Biochemist: This site on a bacterial antitoxin mixes acidic side chains and serines with greasy methionines and prolines. How does a nanobody cover the nonpolar parts while giving the polar groups partners to replace their water?

The target is: MRINWQNYISIDPEIHHGEPCISGTRIPVSMIVGSVADGMSFDEIIDSYPQLKKESVQAALAYAADVVRHDVFLPLAG

The starting nanobody is: DVQLQASGGGSVQAGGSLRLSCVASQNIFSMKQLGWYRQVPGSQRERVALILRRSIKYAGSVEGRFTISRDNAKNSIYLQMNNLKPEDSAVYYCRASNYGFYWGQGTQVTVSS

Predicted starting complex, target first:
């Protein structure tokens, strides 16, 4: 079963103007996905950003997959 | 916004050396990923060398010949390229990241037989 990204990702208007980030960090989902796109392994990403776990990277990818399908409804944090 | 300016490319005979430099418009000591990539026209941009928090990584094809380094005081990233081969001919791009990604313009390296 694919990881439930909702447990790992949060949106806070005060953090990167509401960009989705790994919960409890300022690390954007876009940065994680972009690192994978640029050929970095999960371990290399975690080396770069030690607040992340393997699950964090999996969650970022799962989120991106859902967004691409237009399956994600994200209420803005208010 | 961080601008990166790469330089130091040129033409060299096989077996020669070149040193690439990349100067950042902002302080690089806070960057989490620093690296060099290269691209031959019509191909994907490929990773050459990468500085991470606890490790330095090289593509297998350049290991032992290339050395990446950083100088935080000069906001600069370097790639020392020794024993150059014609297959190393490409446009070389520096990359840096923190919470966003920053790419330099390319610098051409041409290695002739």
């Amino acid at each position: 079963m694919r990881i439930n990204w909702q447990n790992y990702i949060s949106i806070d208007p005060e953090i990167h103007h509401g960009e989705p980030c790994i919960s409890g960090t300022r690390i954007p989902v876009s940065m994680i996905v972009g690192s994978v796109a640029d050929g970095m392994s999960f371990d290399e990403i975690i080396d770069s950003y030690p607040q992340l776990k393997k699950e964090s990277v999996q969650a970022a990818l799962a989120y991106a997959a859902d967004v691409v399908r237009h399956d994600v409804f994200l209420p803005l944090a208010g | 916004d961080v601008q990166l300016q790469a330089s130091g490319g040129g033409s060299v005979q096989a077996g020669g050396s070149l040193r690439l430099s990349c100067v950042a418009s902002q302080n690089i000591f806070s960057m989490k990923q620093l690296g060099w990539y290269r691209q031959v026209p019509g191909s994907q941009r490929e990773r050459v060398a990468l500085i991470l928090r606890r490790s330095i990584k090289y593509a297998g094809s350049v290991e032992g010949r290339f050395t990446i380094s950083r100088d935080n005081a000069k906001n600069s990233i370097y790639l020392q390229m020794n024993n150059l081969k014609p297959e190393d001919s490409a446009v070389y791009y520096c990359r840096a990241s923190n919470y966003g990604f920053y790419w330099g313009q390319g610098t051409q390296v041409t290695v002739s037989s």

Structural biologist: It needs a similarly mixed surface. All structures and outcomes here are computed rather than measured, so real binding may differ. Residues are numbered sequentially along each chain, without an antibody scheme.

Biochemist: Take R95→Y in the binder's CDR3. The arginine lies against target D38 and forms a salt bridge with it.

Structural biologist: Predicted binding is greatly reduced, and the design has no reliable docked position. Tyrosine cannot supply a positive charge, so losing the partner for D38 is the likely cause. R95 stays.

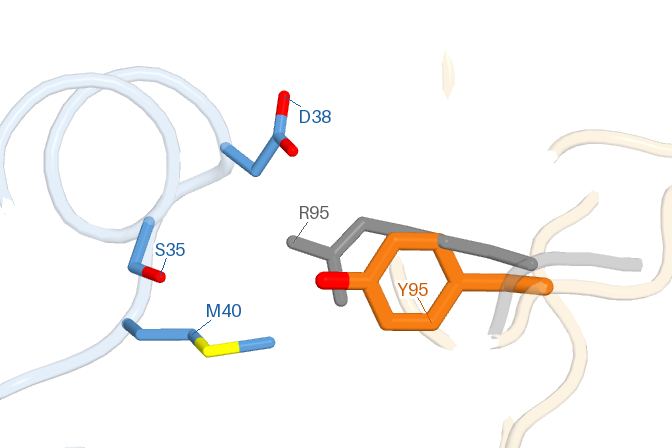
Binder R95→Y near target S35, D38 and M40, with the old side chain gray, the new one orange and target residues blue. Dashes in these pictures mark polar contacts in a single prediction; a bond that most other predictions lack is treated as absent in the text.

Biochemist: What about K32→N, R53→V and S97→A together? K32 in CDR1 rests on target S48 and Y49. R53 in CDR2 touches target D47 and P50 and hydrogen-bonds to the D47 backbone, while S97 in CDR3 bonds to target Y49.

Structural biologist: The modelled interface improves, making this the best design so far. N32 keeps the packing and adds a hydrogen bond to the target's S48 backbone. V53 touches target D47 and S48, bonding to D47 through its own backbone, and A97 only grazes target M31 and Y49. Binder K57 loses its salt bridge to target E44. The new asparagine bond may help, but no single replacement can take the credit.

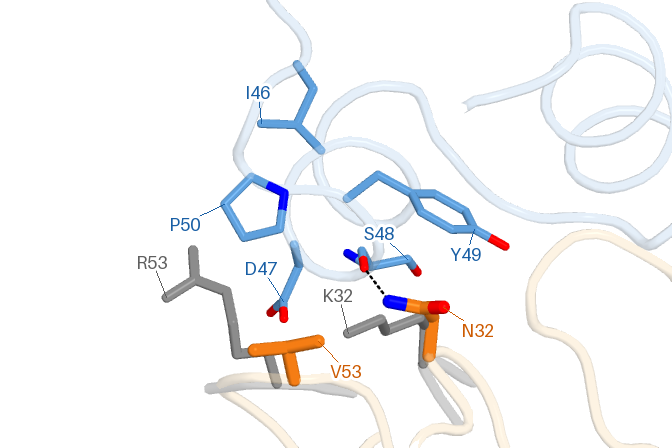
Binder R53→V and K32→N beside target I46, D47, S48, Y49 and P50.

Biochemist: Suppose V53→R restores the arginine, where valine now sits against target D47 and S48.

Structural biologist: Predicted binding is essentially unchanged. Arginine keeps the bond from its backbone to target D47, also bonds to the D47 backbone and reaches P50, while binder Q33 loses its bond to target S48. Valine stays, though the earlier gain probably owes more to position 32, position 97 or both.

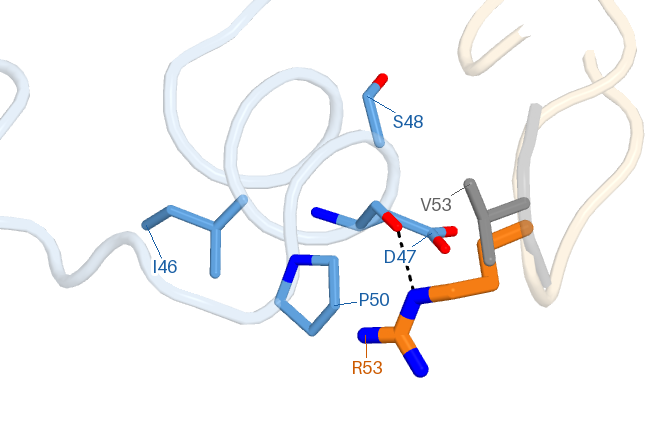
Binder V53→R with target I46, D47, S48 and P50.

Biochemist: How do N32→V, L52→R and R54→H fare together? N32 touches target S48 and Y49 and bonds to the S48 backbone. In CDR2, L52 lies across target M40, E44 and D47, and the R54 backbone bonds to D47.

Structural biologist: The predicted effect is strongly negative, with a placement too uncertain for reading contacts. Valine cannot make asparagine's side-chain bond, arginine may fit the leucine's space poorly, and histidine is mostly uncharged. Any of these could be responsible, and none is kept.

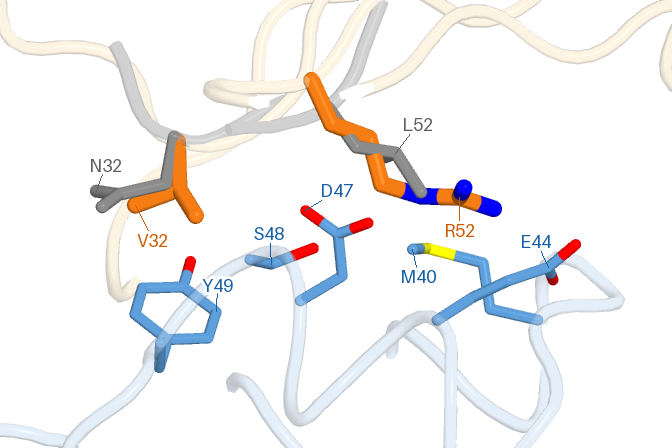
Binder L52→R and N32→V laid onto the earlier design's pose, near target M40, E44, D47, S48 and Y49.

Biochemist: And L52→W alone, at that same patch of target M40, E44 and D47?

Structural biologist: The modelled interface deteriorates sharply, and no dependable binding arrangement emerges. The indole is probably too bulky to lie against the target helix as leucine does.

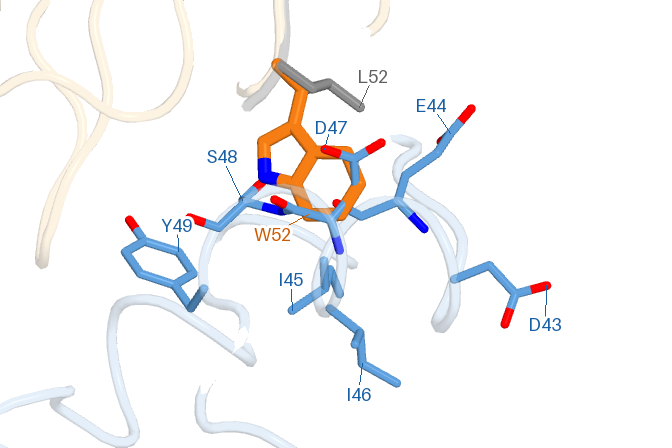
Binder L52→W laid onto the earlier design's pose, beside target D43 through Y49.

Biochemist: In CDR1, Q33 hydrogen-bonds to target S35 and S48 and leans on M40 and S48. What does Q33→M do?

Structural biologist: It greatly reduces predicted binding and leaves the nanobody's position unresolved. Methionine has similar reach but no amide, which suggests that the target serines need a hydrogen-bonding partner.

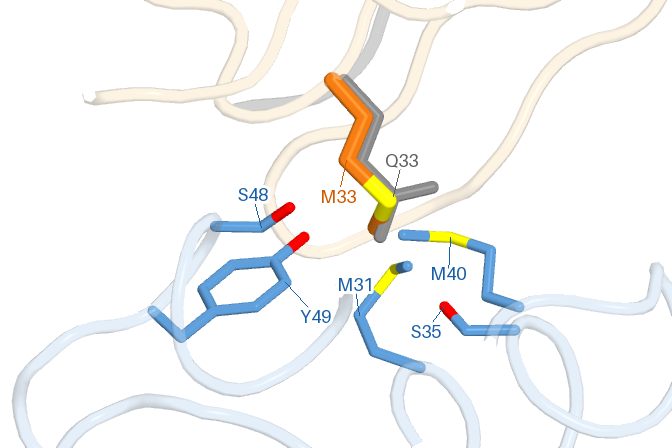
Binder Q33→M among target M31, S35, M40, S48 and Y49.

Biochemist: Consider R54→K, where the arginine bonds to target D47 through its backbone.

Structural biologist: The predicted effect is about neutral. Lysine retains that bond and also rests against D47. It preserves the positive charge, which may be why it is tolerated. The best design so far keeps R54.

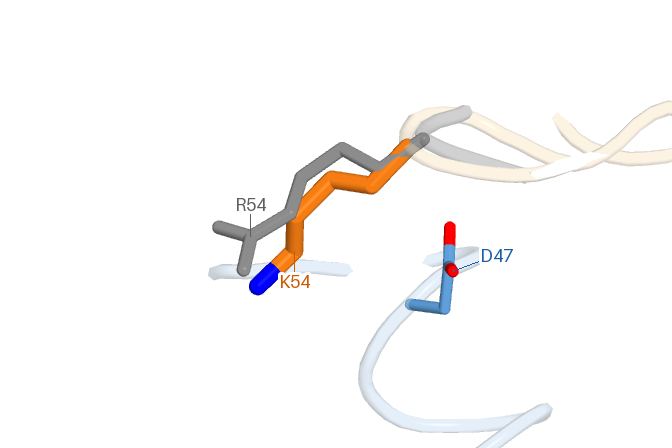
Binder R54→K next to target D47.

Biochemist: What happens with Q33→I, replacing the glutamine that links target S35 and S48 beside M40?

Structural biologist: Predicted binding is reduced by a wide margin, with no trustworthy pose to inspect. Isoleucine might suit the target methionine, but its side chain offers the serines no hydrogen bond, and that probably matters more.

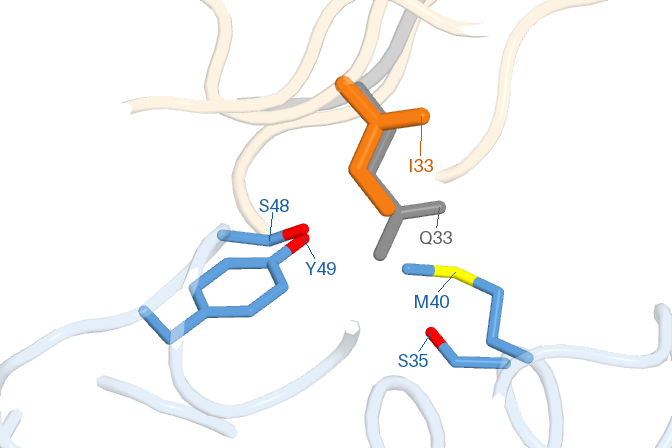
Binder Q33→I with target S35, M40, S48 and Y49.

Biochemist: G100 in CDR3 only brushes target M31. How about G100→E?

Structural biologist: Predicted binding is improved, and E100 joins the best design so far. The glutamate also makes only glancing contact with M31, so the contacts don't explain the gain. Replacing a flexible glycine could steady the loop, but that is conjecture.

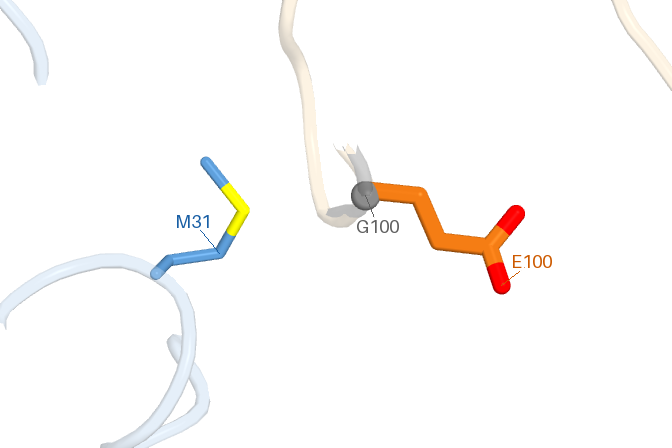
Binder G100→E near target M31.

Biochemist: On that background, take R54→M. The arginine now rests on target D47 as well as bonding to it through the backbone.

Structural biologist: The predicted effect is large and negative, although methionine makes the same contacts. Since lysine is tolerated and a neutral chain is not, the likely difference is positive charge near this acidic stretch of the target, which can attract even without a salt bridge.

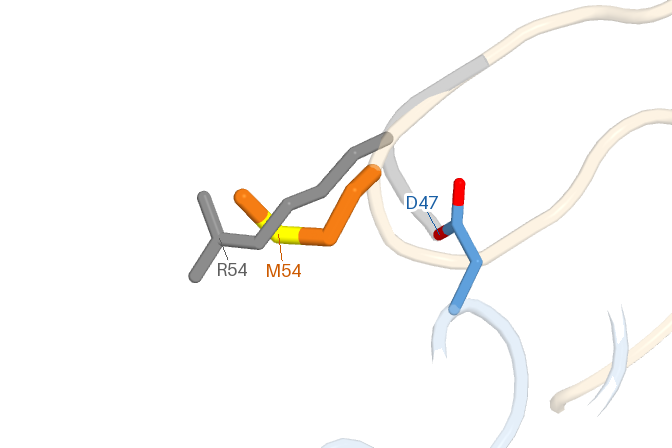
Binder R54→M beside target D47.

Biochemist: F101 in CDR3 covers target M31, G34 and S35. What comes of adding a hydroxyl with F101→Y?

Structural biologist: The modelled interface deteriorates severely. Tyrosine still meets M31 and G34 but no longer S35. Its hydroxyl may crowd the helix surface, or give up water without finding a partner.

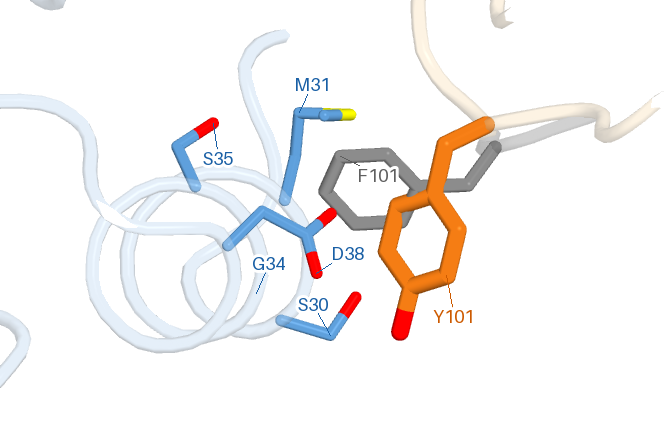
Binder F101→Y against target S30, M31, G34, S35 and D38.

Biochemist: And F101→V, removing the ring from target M31, G34 and S35?

Structural biologist: That leaves predicted binding roughly unchanged. Valine reaches only M31, while binder V53 and R54 now bond backbone to backbone with target D47. A smaller nonpolar residue seems sufficient, so the lost S35 contact alone is unlikely to explain the tyrosine result. F101 is retained.

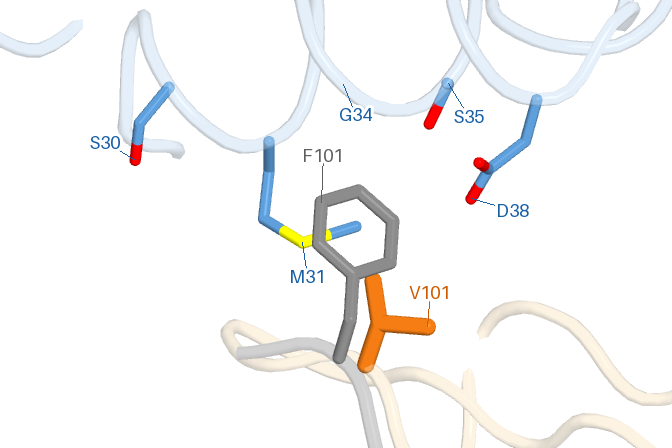
Binder F101→V with target S30, M31, G34, S35 and D38.

Biochemist: In the best design so far, L52 touches target E44 and D47. What does L52→F give?

Structural biologist: A large reduction in predicted binding. The ring keeps those contacts and adds target M40, but neighbouring binder V53 loses its bond and packing with D47. The extra bulk may push CDR2 out of position, so touching more of the target need not mean a better fit.

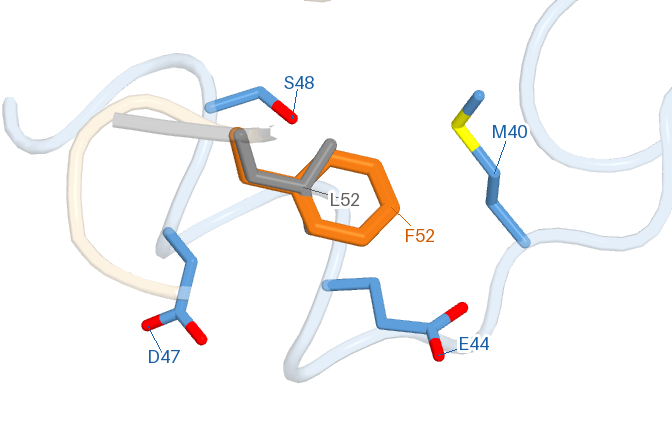
Binder L52→F near target M40, E44, D47 and S48.

Biochemist: What if F101→W puts tryptophan where phenylalanine meets target M31, G34 and S35?

Structural biologist: The predicted effect is negative. Tryptophan shifts onto target S30, M31 and G34. In the binder's framework, Y37 loses its hold on target D38, and R47 its bond to the target's G39 backbone. Together with tyrosine and valine, this suggests that the position tolerates shrinking better than growing.

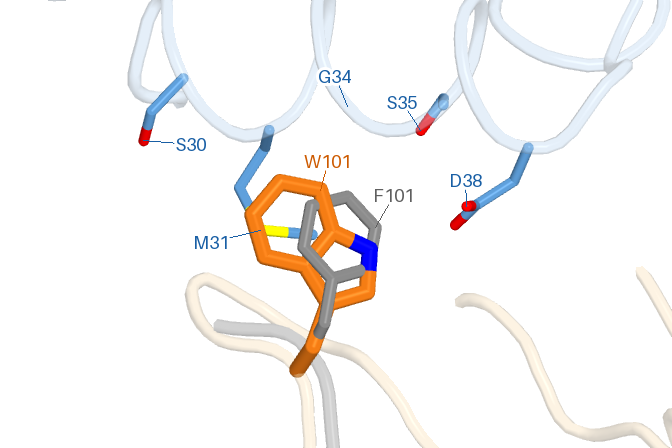
Binder F101→W beside target S30, M31, G34, S35 and D38.

Biochemist: Now Q33→E, N98→Y and Y99→Q together. Here Q33 bonds to target S35 and touches M40 and S48. In CDR3, the N98 backbone bonds to target Y49, and Y99 lies on target H16, R26, I27 and P28.

Structural biologist: The modelled interface deteriorates greatly. E33 loses the S35 bond and scarcely reaches M40 and S48. Y98 keeps the backbone bond, while Q99 bonds to target H16 and touches only H16 and R26. Binder Y37 also lets go of target D38. A charge at 33 or the missing ring at 99 could each be costly, but their effects cannot be separated from that of Y98.

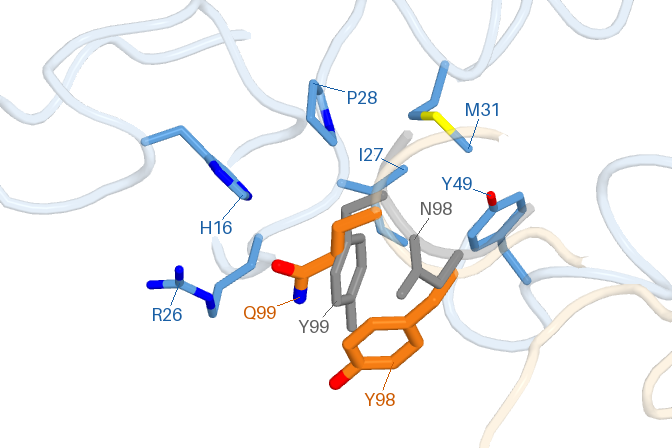
Binder Y99→Q and N98→Y near target H16, R26, I27, P28, M31 and Y49.

Biochemist: How does N98→D fare by itself, given that the asparagine bonds to target Y49 through its backbone?

Structural biologist: The predicted effect is positive, and D98 is carried forward. Its bond to Y49 is the same, so the local contacts offer no explanation. Elsewhere, binder V53 pairs backbones with target D47 and reaches P50, while binder R47 settles against target E44 and loses its bond to G39. The benefit may be indirect.

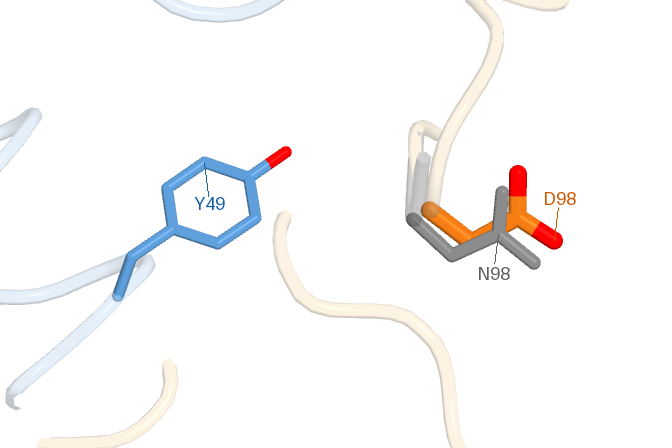
Binder N98→D next to target Y49.

Biochemist: What about L52→I, swapping the leucine on target E44 and D47 for its isomer?

Structural biologist: Predicted binding is reduced. Isoleucine touches only E44, and binder Q33 loses its bond and packing with target S48. Given the results with larger rings, both the size and the branching of leucine seem to suit this spot.

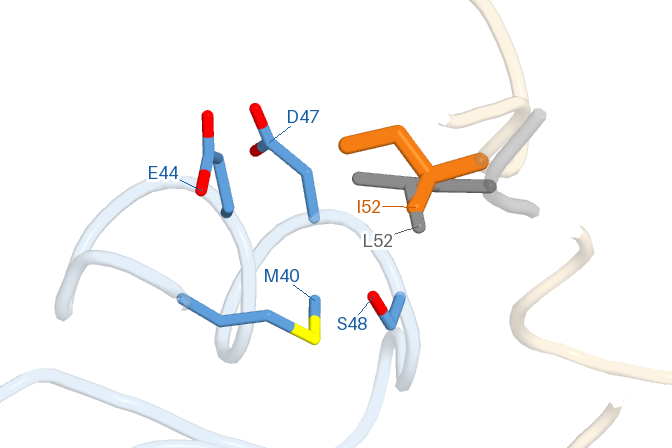
Binder L52→I with target M40, E44, D47 and S48.

Biochemist: Take Q33→V. In the best design so far, the glutamine bonds to target S35 and S48 and rests on M40 and S48.

Structural biologist: The predicted effect is strongly negative. Valine touches M40 but neither serine, and binder L50 comes away from target M40. Nonpolar contact apparently cannot substitute for the amide's hydrogen bonds.

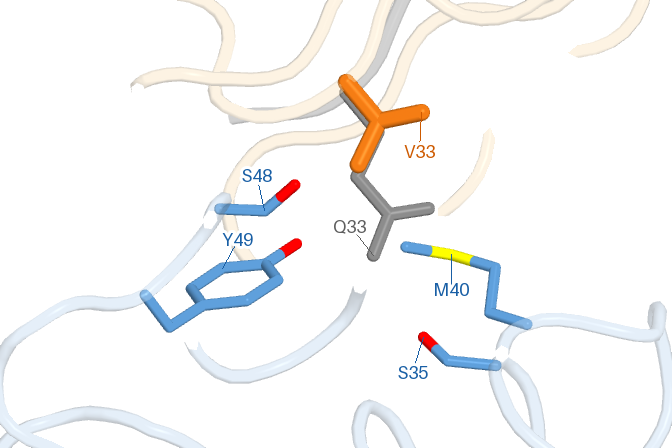
Binder Q33→V among target S35, M40, S48 and Y49.

Biochemist: And Q33→T, putting a hydroxyl in place of the amide that bonds to target S35 and S48?

Structural biologist: The modelled interface deteriorates sharply here too. Threonine meets only target M40, and binder L50 again loses that methionine. It is probably too short to reach the serines, so the position seems to need length as well as polarity.

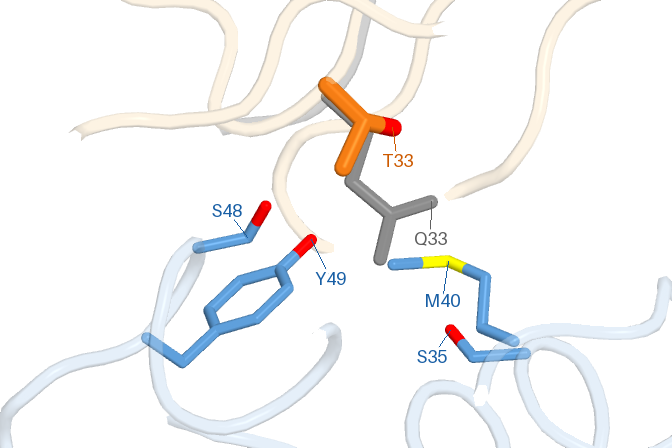
Binder Q33→T near target S35, M40, S48 and Y49.

Biochemist: Which design is the best overall?

Structural biologist: The one carrying K32→N, R53→V, S97→A, N98→D and G100→E. Its predicted binding is greatly improved over the start, and its interface is modelled with confidence.

Its sequence is: DVQLQASGGGSVQAGGSLRLSCVASQNIFSMNQLGWYRQVPGSQRERVALILVRSIKYAGSVEGRFTISRDNAKNSIYLQMNNLKPEDSAVYYCRAADYEFYWGQGTQVTVSS

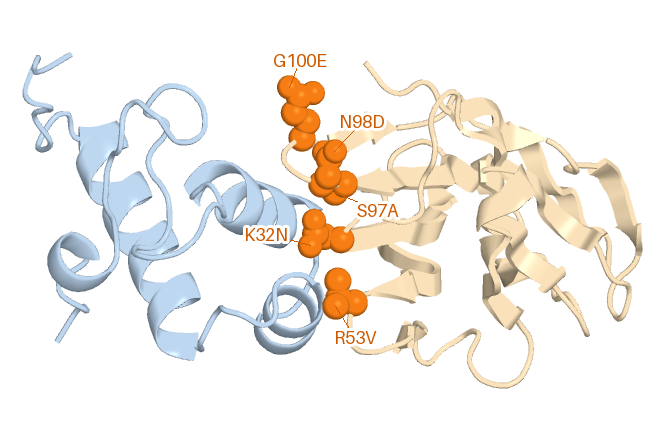
The whole final complex, with the target pale blue, the binder pale orange and side chains that differ from the start as orange spheres.

Biochemist: So what does this target want from a binder?

Structural biologist: The predictions favor glutamine at binder position 33, long and polar enough to bond to target S35 and S48, and leucine at 52 against target E44 and D47. They favor positive charge facing the target's acids: R95 at D38, and arginine or lysine at 54 near D47. Position 101 suits a nonpolar side chain no larger than phenylalanine over target M31, while 53 accepts valine or arginine.

Binder Y37, R47, L50 and S55 also engage target D38, E44, M40 and D47 respectively, and binder Y99 covers target H16, R26 and P28, though no design tests these individually. On the binder, N32 and A97 are favored as part of a group, and D98 and E100 each help for reasons the contacts leave open.

The predictions argue against nonpolar or short side chains at 33, aromatic rings or beta branching at 52, removing the charge at 54 or 95, and enlarging the ring at 101.